The starting design is an 85-residue minibinder that lays its third helix against a glutaredoxin domain-containing protein from Rhabditina. All structures and outcomes here are computed, not measured, with changes in binding reflecting how a structure prediction model rates each interface.

The target: MGGVTSKVNVDVVQEQVKKDPVVMYTKNSCTFCNKAKDLFSDVKVAYKEVNLDSLKEAQPQDYLGIVNGLVYTTRQTSVPQIFICGRFVGGFTELEALRNAGHLFEAIAQCTGENAPQE

The starting design: QALAALSDDEQYLELERIFREIARRSRGSDFREAYREAYRELDRLRDAGQISEFIYFLGLAMIFLMFLDASDEELDEYARRRRAQ

In silico complex, binder last:
Amino acid sequence: MGGVTSKVNVDVVQEQVKKDPVVMYTKNSCTFCNKAKDLFSDVKVAYKEVNLDSLKEAQPQDYLGIVNGLVYTTRQTSVPQIFICGRFVGGFTELEALRNAGHLFEAIAQCTGENAPQE
Amino acid sequence: QALAALSDDEQYLELERIFREIARRSRGSDFREAYREAYRELDRLRDAGQISEFIYFLGLAMIFLMFLDASDEELDEYARRRRAQ
Repeated sequence: MGGVTSKVNVDVVQEQVKKDPVVMYTKNSCTFCNKAKDLFSDVKVAYKEVNLDSLKEAQPQDYLGIVNGLVYTTRQTSVPQIFICGRFVGGFTELEALRNAGHLFEAIAQCTGENAPQE
Repeated sequence: QALAALSDDEQYLELERIFREIARRSRGSDFREAYREAYRELDRLRDAGQISEFIYFLGLAMIFLMFLDASDEELDEYARRRRAQ
């Protein structure tokens, strides 16, 4: 397996999405990213933002591997890409559906203090 | 099948060339159309057995990269043209 297989960094993505209860991948000038941020603000949920434009500038050598790893994991080609407790939820539409169904806080609780790993 | 006979690296490069051409043809238009065309072409190549499943997933990542990169340049140019109007 040649050069392209070494440029898919699934492990880094998996580490990123597990570090915080809510992780959202974004870019600049993203309407649905802003809608997701507004939703989180309205319900007072903290999130870790991974802005891909900032990543490209700050870590250009890692950028391609992370983007490849992200898409390999989620199979989505748009932003935002939202993870709750390391699990891919989707974009804004799926986040909104989760909130409207009353399951958003339940999903976050799976990895917070009340639902911390029990063994 | 010409593409199917190529290595993963060569399939990747050919796919990148195809997608760059799609983006070039869509310059100045609704880039959602380029996005949809790239998806249709990627699915066509997979369904025809021209690319491996691994290359299909990298093709999805290429579509995402096209979206990310085009948005930076095309949005900046688009905003400048709007201000001039």

Along that helix, the binder's Phe57, Leu60, Ala61 and Phe64 cover the target's Val71, Tyr72, Arg75 and Thr77. From the second helix, Tyr35 and Tyr39 hydrogen-bond to the target's Thr77, while Asp9 and Tyr12 on the first meet the target's Val4. Each trial makes replacements in the working design, the best binder so far.

We begin with Leu60Ala and Ile63Gln, which weaken predicted affinity. Leu60 rests against the target's Arg75 and Thr77, and Ile63 against Thr77. Alanine hardly reaches the surface and glutamine finds no lasting partner, so lost nonpolar cover around Thr77 may be the cost.

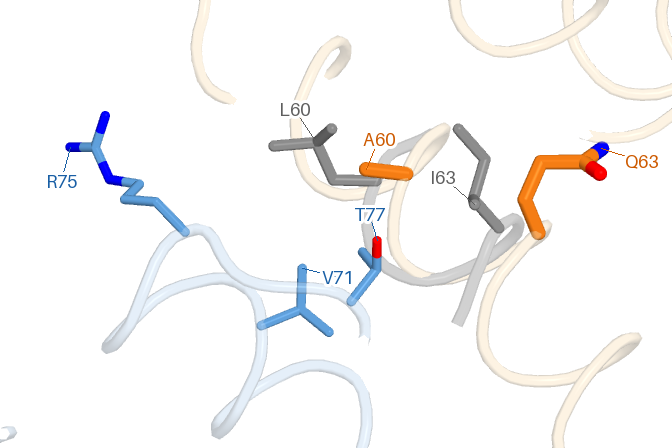
Leu60Ala and Ile63Gln beside the target's Val71, Arg75 and Thr77, with old side chains gray, new ones orange and target residues blue. Dashes in these pictures mark polar contacts in a single prediction; the text follows the consensus of the predictions, so the two can differ.

With Tyr35Glu and Asp72Glu, modelled affinity is lower, and the complex has no reliable arrangement. Tyr35 hydrogen-bonds to both the side chain and backbone of the target's Thr77, whereas Asp72 has no stable contact. The shorter, charged glutamate probably cannot stand in for tyrosine.

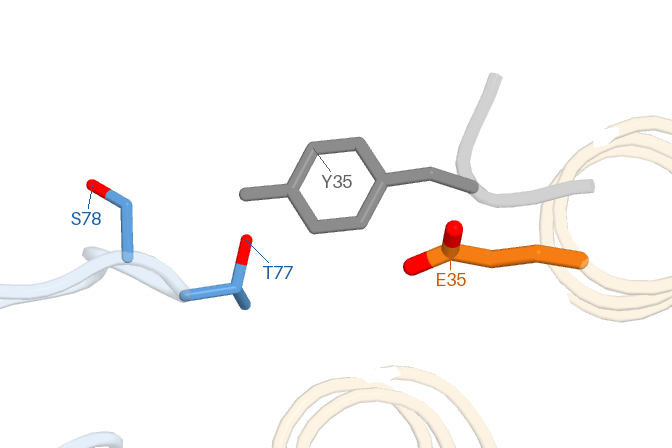
Tyr35Glu near the target's Thr77 and Ser78.

Next come Leu60Val and Leu75Pro, and predicted binding deteriorates sharply. The model cannot place the binder with confidence. Valine shortens the side chain lying on the target's Arg75 and Thr77, while proline constrains a loop that only grazes the target's Lys27. Either could be responsible.

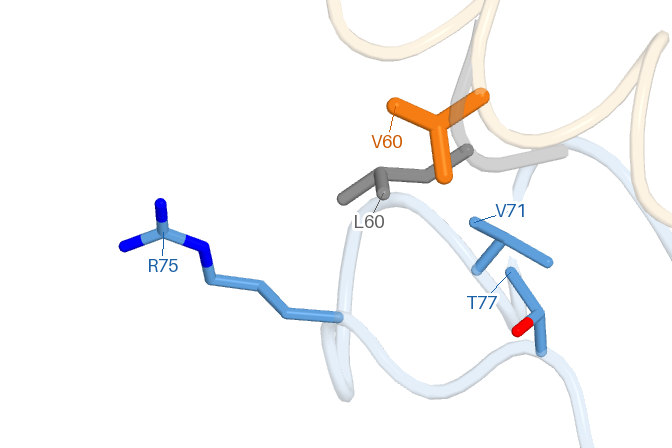
Leu60Val with the target's Val71, Arg75 and Thr77.

The Leu68Ile and Asp72Pro variant is judged a worse binder by the model. Leu68 lies against the target's Lys27 and Leu52, but isoleucine, branched nearer the backbone, merely brushes Lys27. Pro72 picks up the target's Ser29, apparently without compensating.

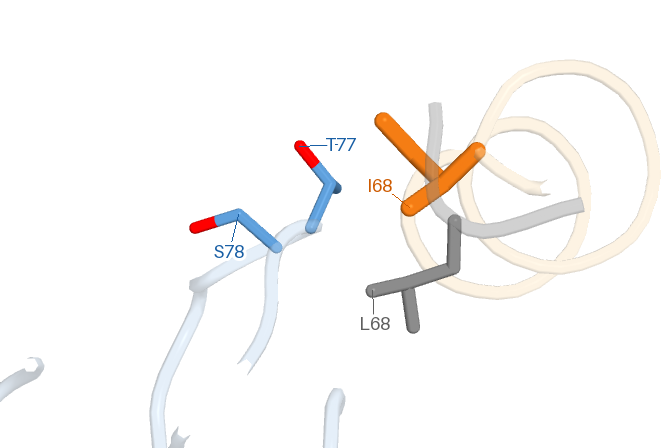
Leu68Ile with the target's Thr77 and Ser78, the old binder overlaid on the new pose.

The model suggests that Ser52Thr and Leu75Pro leave affinity higher than before, and both enter the working design. Neither new residue holds onto the target, but the binder's Arg83 gains a salt bridge to the target's Glu94, so the benefit may be indirect. Since Pro75 is tolerated here, Val60 becomes the likelier culprit in the earlier pairing.

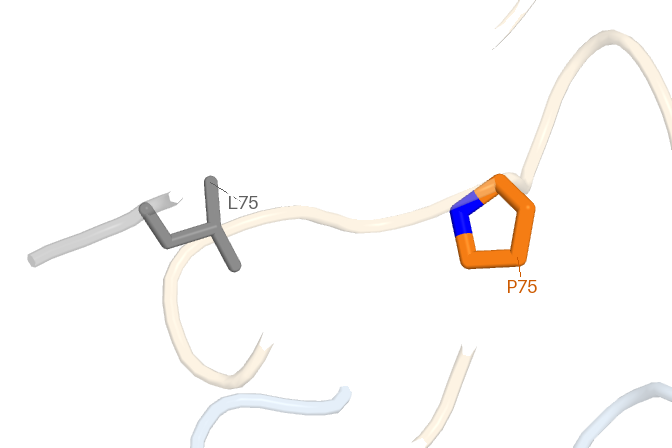
Leu75Pro, the old binder overlaid on the new pose, with no target residue close enough to draw.

Ala61Leu with Arg83Asn greatly weakens predicted affinity, leaving no dependable pose. Ala61 sits against the target's Asn68 and Val71, where leucine may not fit. Asparagine also removes the charge that Arg83 pairs with the target's Glu94, and lacks its reach toward Ser78. We cannot separate these effects.

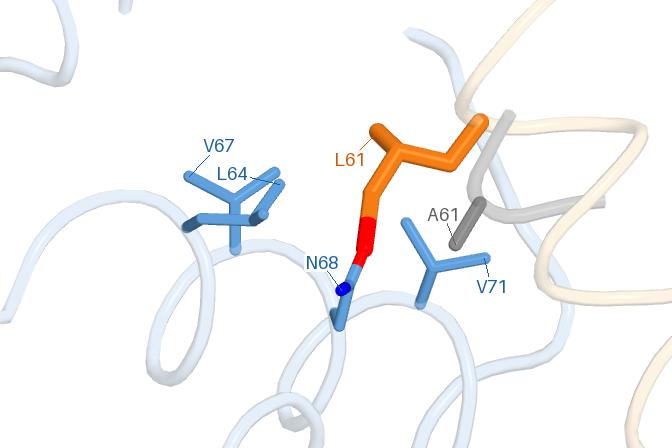
Ala61Leu among the target's Leu64, Val67, Asn68 and Val71.

For Leu3Met and Phe57Ala, computed affinity is higher, and we keep both. Position 3 stays off the interface. Alanine still touches the target's Tyr72 and Arg75, as phenylalanine does, which suggests that the ring is dispensable and a small side chain lets the helix settle comfortably.

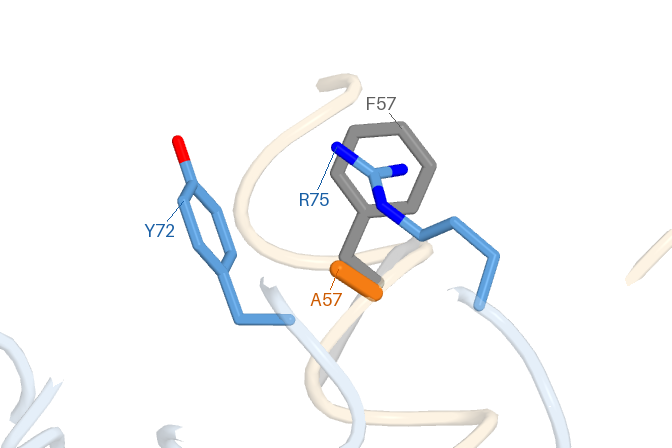
Phe57Ala against the target's Tyr72 and Arg75.

With Phe64Leu, Leu68Pro and Ser71Ala, predicted binding improves, and all three carry forward as the binder shifts position. Phe64 spans a broad target patch from Leu52 to Val79, of which leucine retains only Thr77. Pro68 loosens contact with the target's Lys27, and Tyr39 loses its hydrogen bond to the target's Thr77. However, Ala71, whose serine predecessor just skims Lys27, forms a backbone-to-backbone hydrogen bond with the target's Val79. The new seating may matter more than the lost packing.

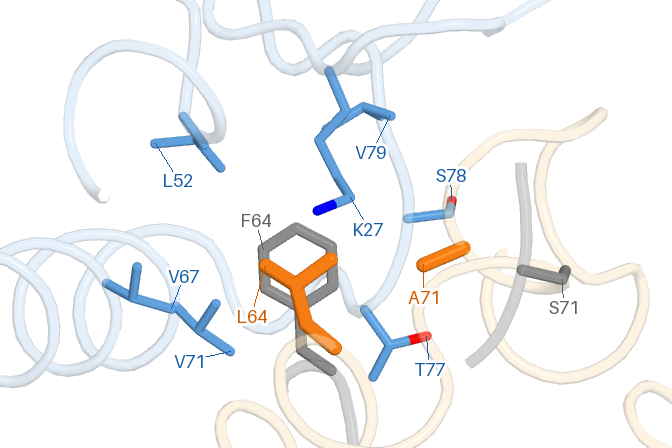
Phe64Leu and Ser71Ala with the target's Lys27, Leu52, Val67, Val71, Thr77, Ser78 and Val79.

The model rates Ile63Leu with Asp72Glu about equivalent in binding, so the working design stands. Position 63 still meets the target's Thr77, and position 72 its Cys30. Both replacements conserve chemistry and contacts.

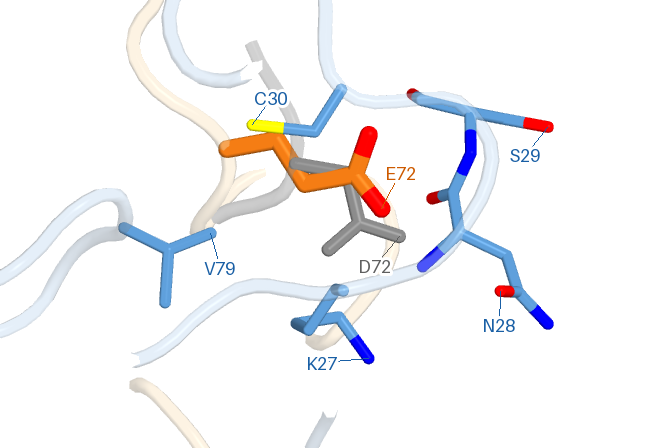
Asp72Glu near the target's Lys27, Asn28, Ser29, Cys30 and Val79.

Tyr12Phe and Pro75Leu are expected to leave affinity lower than before. Without its hydroxyl, the ring keeps the target's Val4 and adds Thr5. But Pro75 now lies on the target's Phe32, and leucine gives that up. The binder moves, gaining some contacts while Ala57 loses the target's Arg75. Proline may be helping to shape the loop.

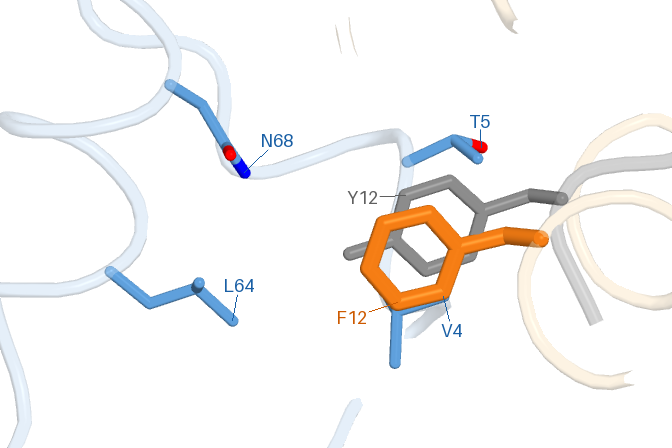
Tyr12Phe beside the target's Val4, Thr5, Leu64 and Asn68.

Together, Leu60Val, Glu73Ile and Arg83Gln weaken predicted affinity severely, and no trustworthy pose emerges. Valine again shortens the side chain over the target's Arg75 and Thr77. Isoleucine replaces an acid lightly touching the target's Phe32 and Val79, and glutamine cannot form a salt bridge with its Glu94. Any of these could contribute.

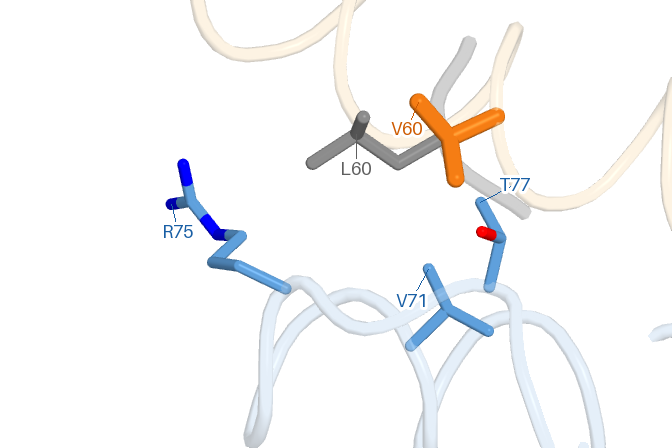
Leu60Val facing the target's Val71, Arg75 and Thr77.

For Ala57Leu and Arg80Ile, modelled affinity is lower. Leucine meets the same target residues as alanine, Tyr72 and Arg75, and position 80 has no lasting contact either way. The contacts don't explain the drop, though it fits a preference for a small residue at 57.

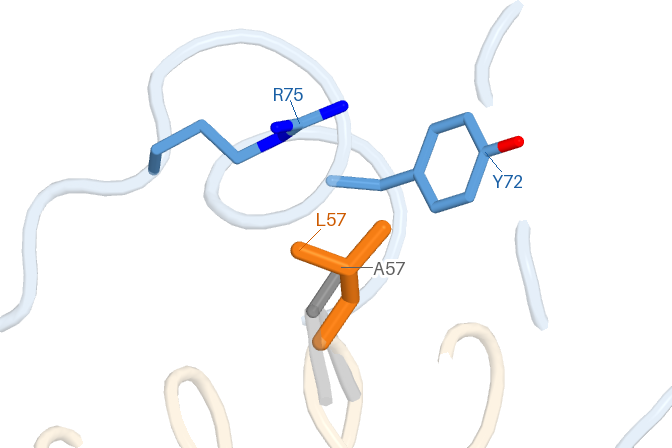
Ala57Leu against the target's Tyr72 and Arg75.

With Asp9Ser and Phe54Met, predicted binding deteriorates. Asp9 touches the target's Gly3 and hydrogen-bonds to its Val4 backbone, whereas serine scarcely reaches either. Methionine keeps Phe54's contacts with the target's Thr5 and Tyr72 but loses Val8. Both appear to loosen the hold on the target's N-terminal segment.

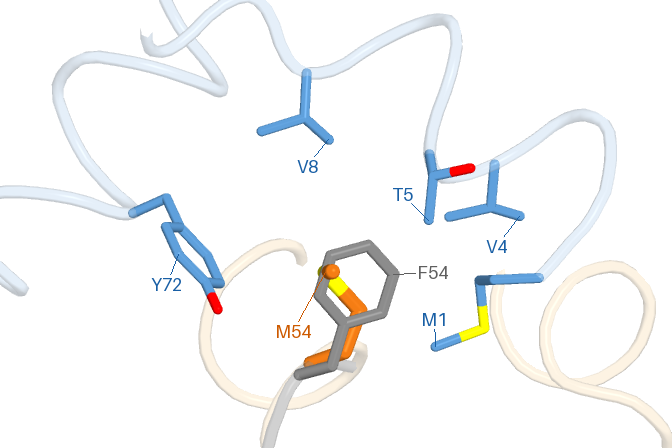
Phe54Met with the target's Met1, Val4, Thr5, Val8 and Tyr72.

The variant carrying Leu64Glu, Ala71Trp and Glu73Ile is judged a far worse binder by the model, which cannot settle on a placement. Glutamate brings charge to a largely nonpolar patch beside the target's Thr77. Tryptophan adds bulk where the backbone bonds to the target's Val79, and isoleucine removes the neighbouring acid. Each is a plausible cause.

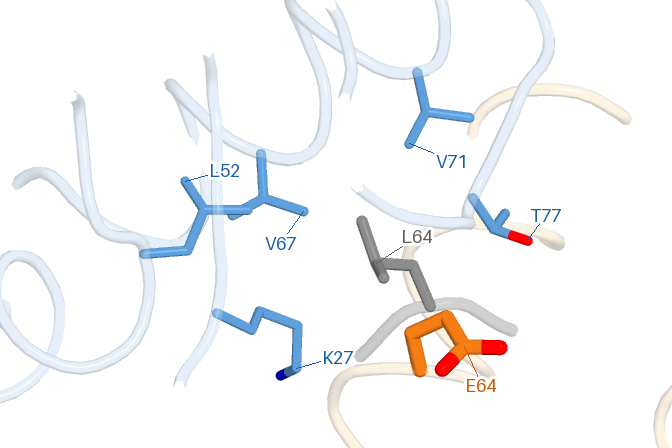
Leu64Glu among the target's Lys27, Leu52, Val67, Val71 and Thr77.

The model suggests that Leu64Tyr and Glu73Gln leave affinity about where it was, and neither is kept. Tyrosine trades the target's Thr77 for its Leu52 and Val67. Glutamine stays in light contact with the target's Phe32, brushing Ser78 instead of Val79. Position 64 seems to accept different uncharged, bulky shapes.

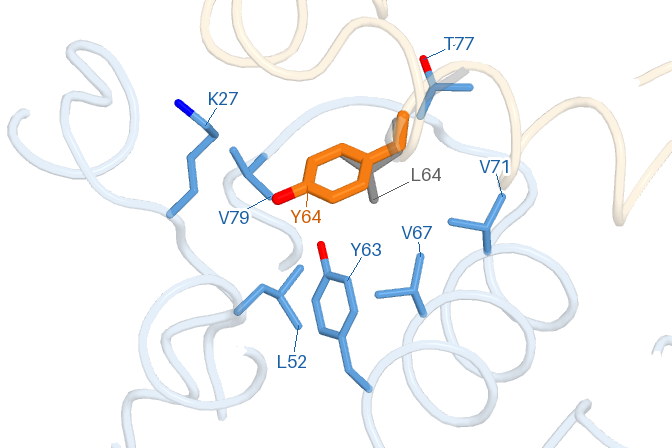
Leu64Tyr with the target's Lys27, Leu52, Tyr63, Val67, Val71, Thr77 and Val79.

Ser29Gly and Tyr39Asn improve predicted affinity, and both are adopted. Position 29 remains off the interface, and asparagine only grazes the target's Thr77, where tyrosine packs. The gains appear elsewhere: the binder's Asp72 meets the target's Phe32, and Glu73 contacts the target's Gly91 and bonds backbone to backbone with its Val79. Perhaps the replacements let this loop sit closer.

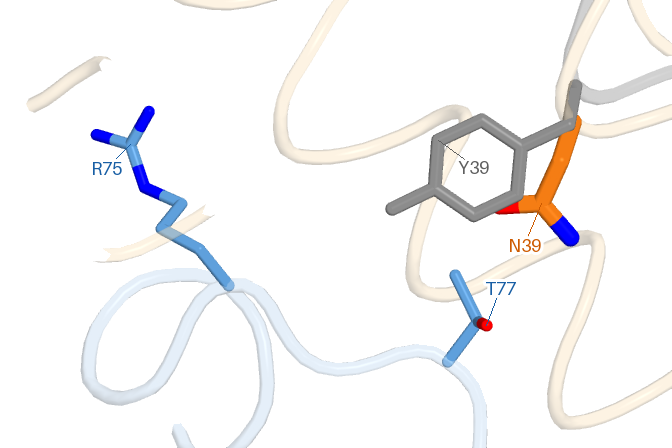
Tyr39Asn near the target's Arg75 and Thr77.

That variant is the best overall, with a confidently modelled interface and predicted binding far better than at the start. It carries Leu3Met, Ser29Gly, Tyr39Asn, Ser52Thr, Phe57Ala, Phe64Leu, Leu68Pro, Ser71Ala and Leu75Pro.

Its sequence: QAMAALSDDEQYLELERIFREIARRSRGGDFREAYREANRELDRLRDAGQITEFIYALGLAMILLMFPDAADEEPDEYARRRRAQ

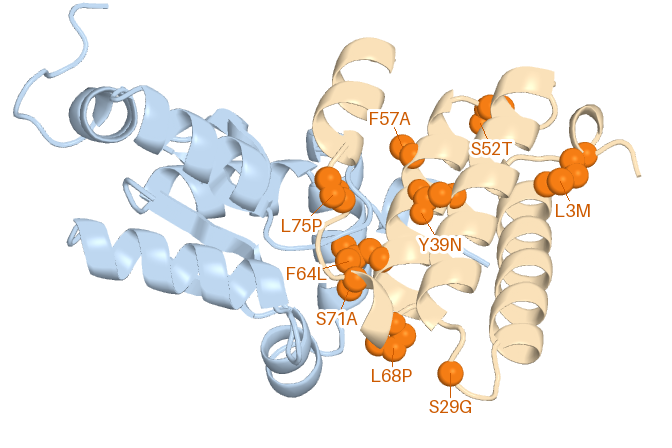
The final complex, with the target pale blue, the binder pale orange and side chains that differ from the start as orange spheres.

So what does this target want? Replacements always came in groups, so preferences at single positions are inferences. The predictions favor surrounding the target's Thr77 with the binder's nonpolar Leu60, Ile63 and Leu64, plus hydrogen bonds from Tyr35 and Glu77. They favor alanine at binder positions 57 and 61, facing the target's Asn68, Val71, Tyr72 and Arg75, with aromatic Tyr12 and Phe54, supported by Asp9, at the target's N-terminal segment.

They also favor a close-fitting binder loop, with proline at 75 and the backbones of Ala71 and Glu73 bonded to the target's Val79. In the final model, the acidic Asp72 and Glu73 accept hydrogen bonds from the target's backbone at Thr31, Phe32, Phe92 and Thr93, while the binder's Tyr78 covers the target's Phe88 to Gly90.

The predictions argue against shortening Leu60, enlarging Ala57, Ala61 or Ala71, putting charge at 64, making 73 hydrophobic, or giving up Tyr35 or Arg83. Large side chains are not automatically favored: several gains came as aromatic rings gave way to smaller residues.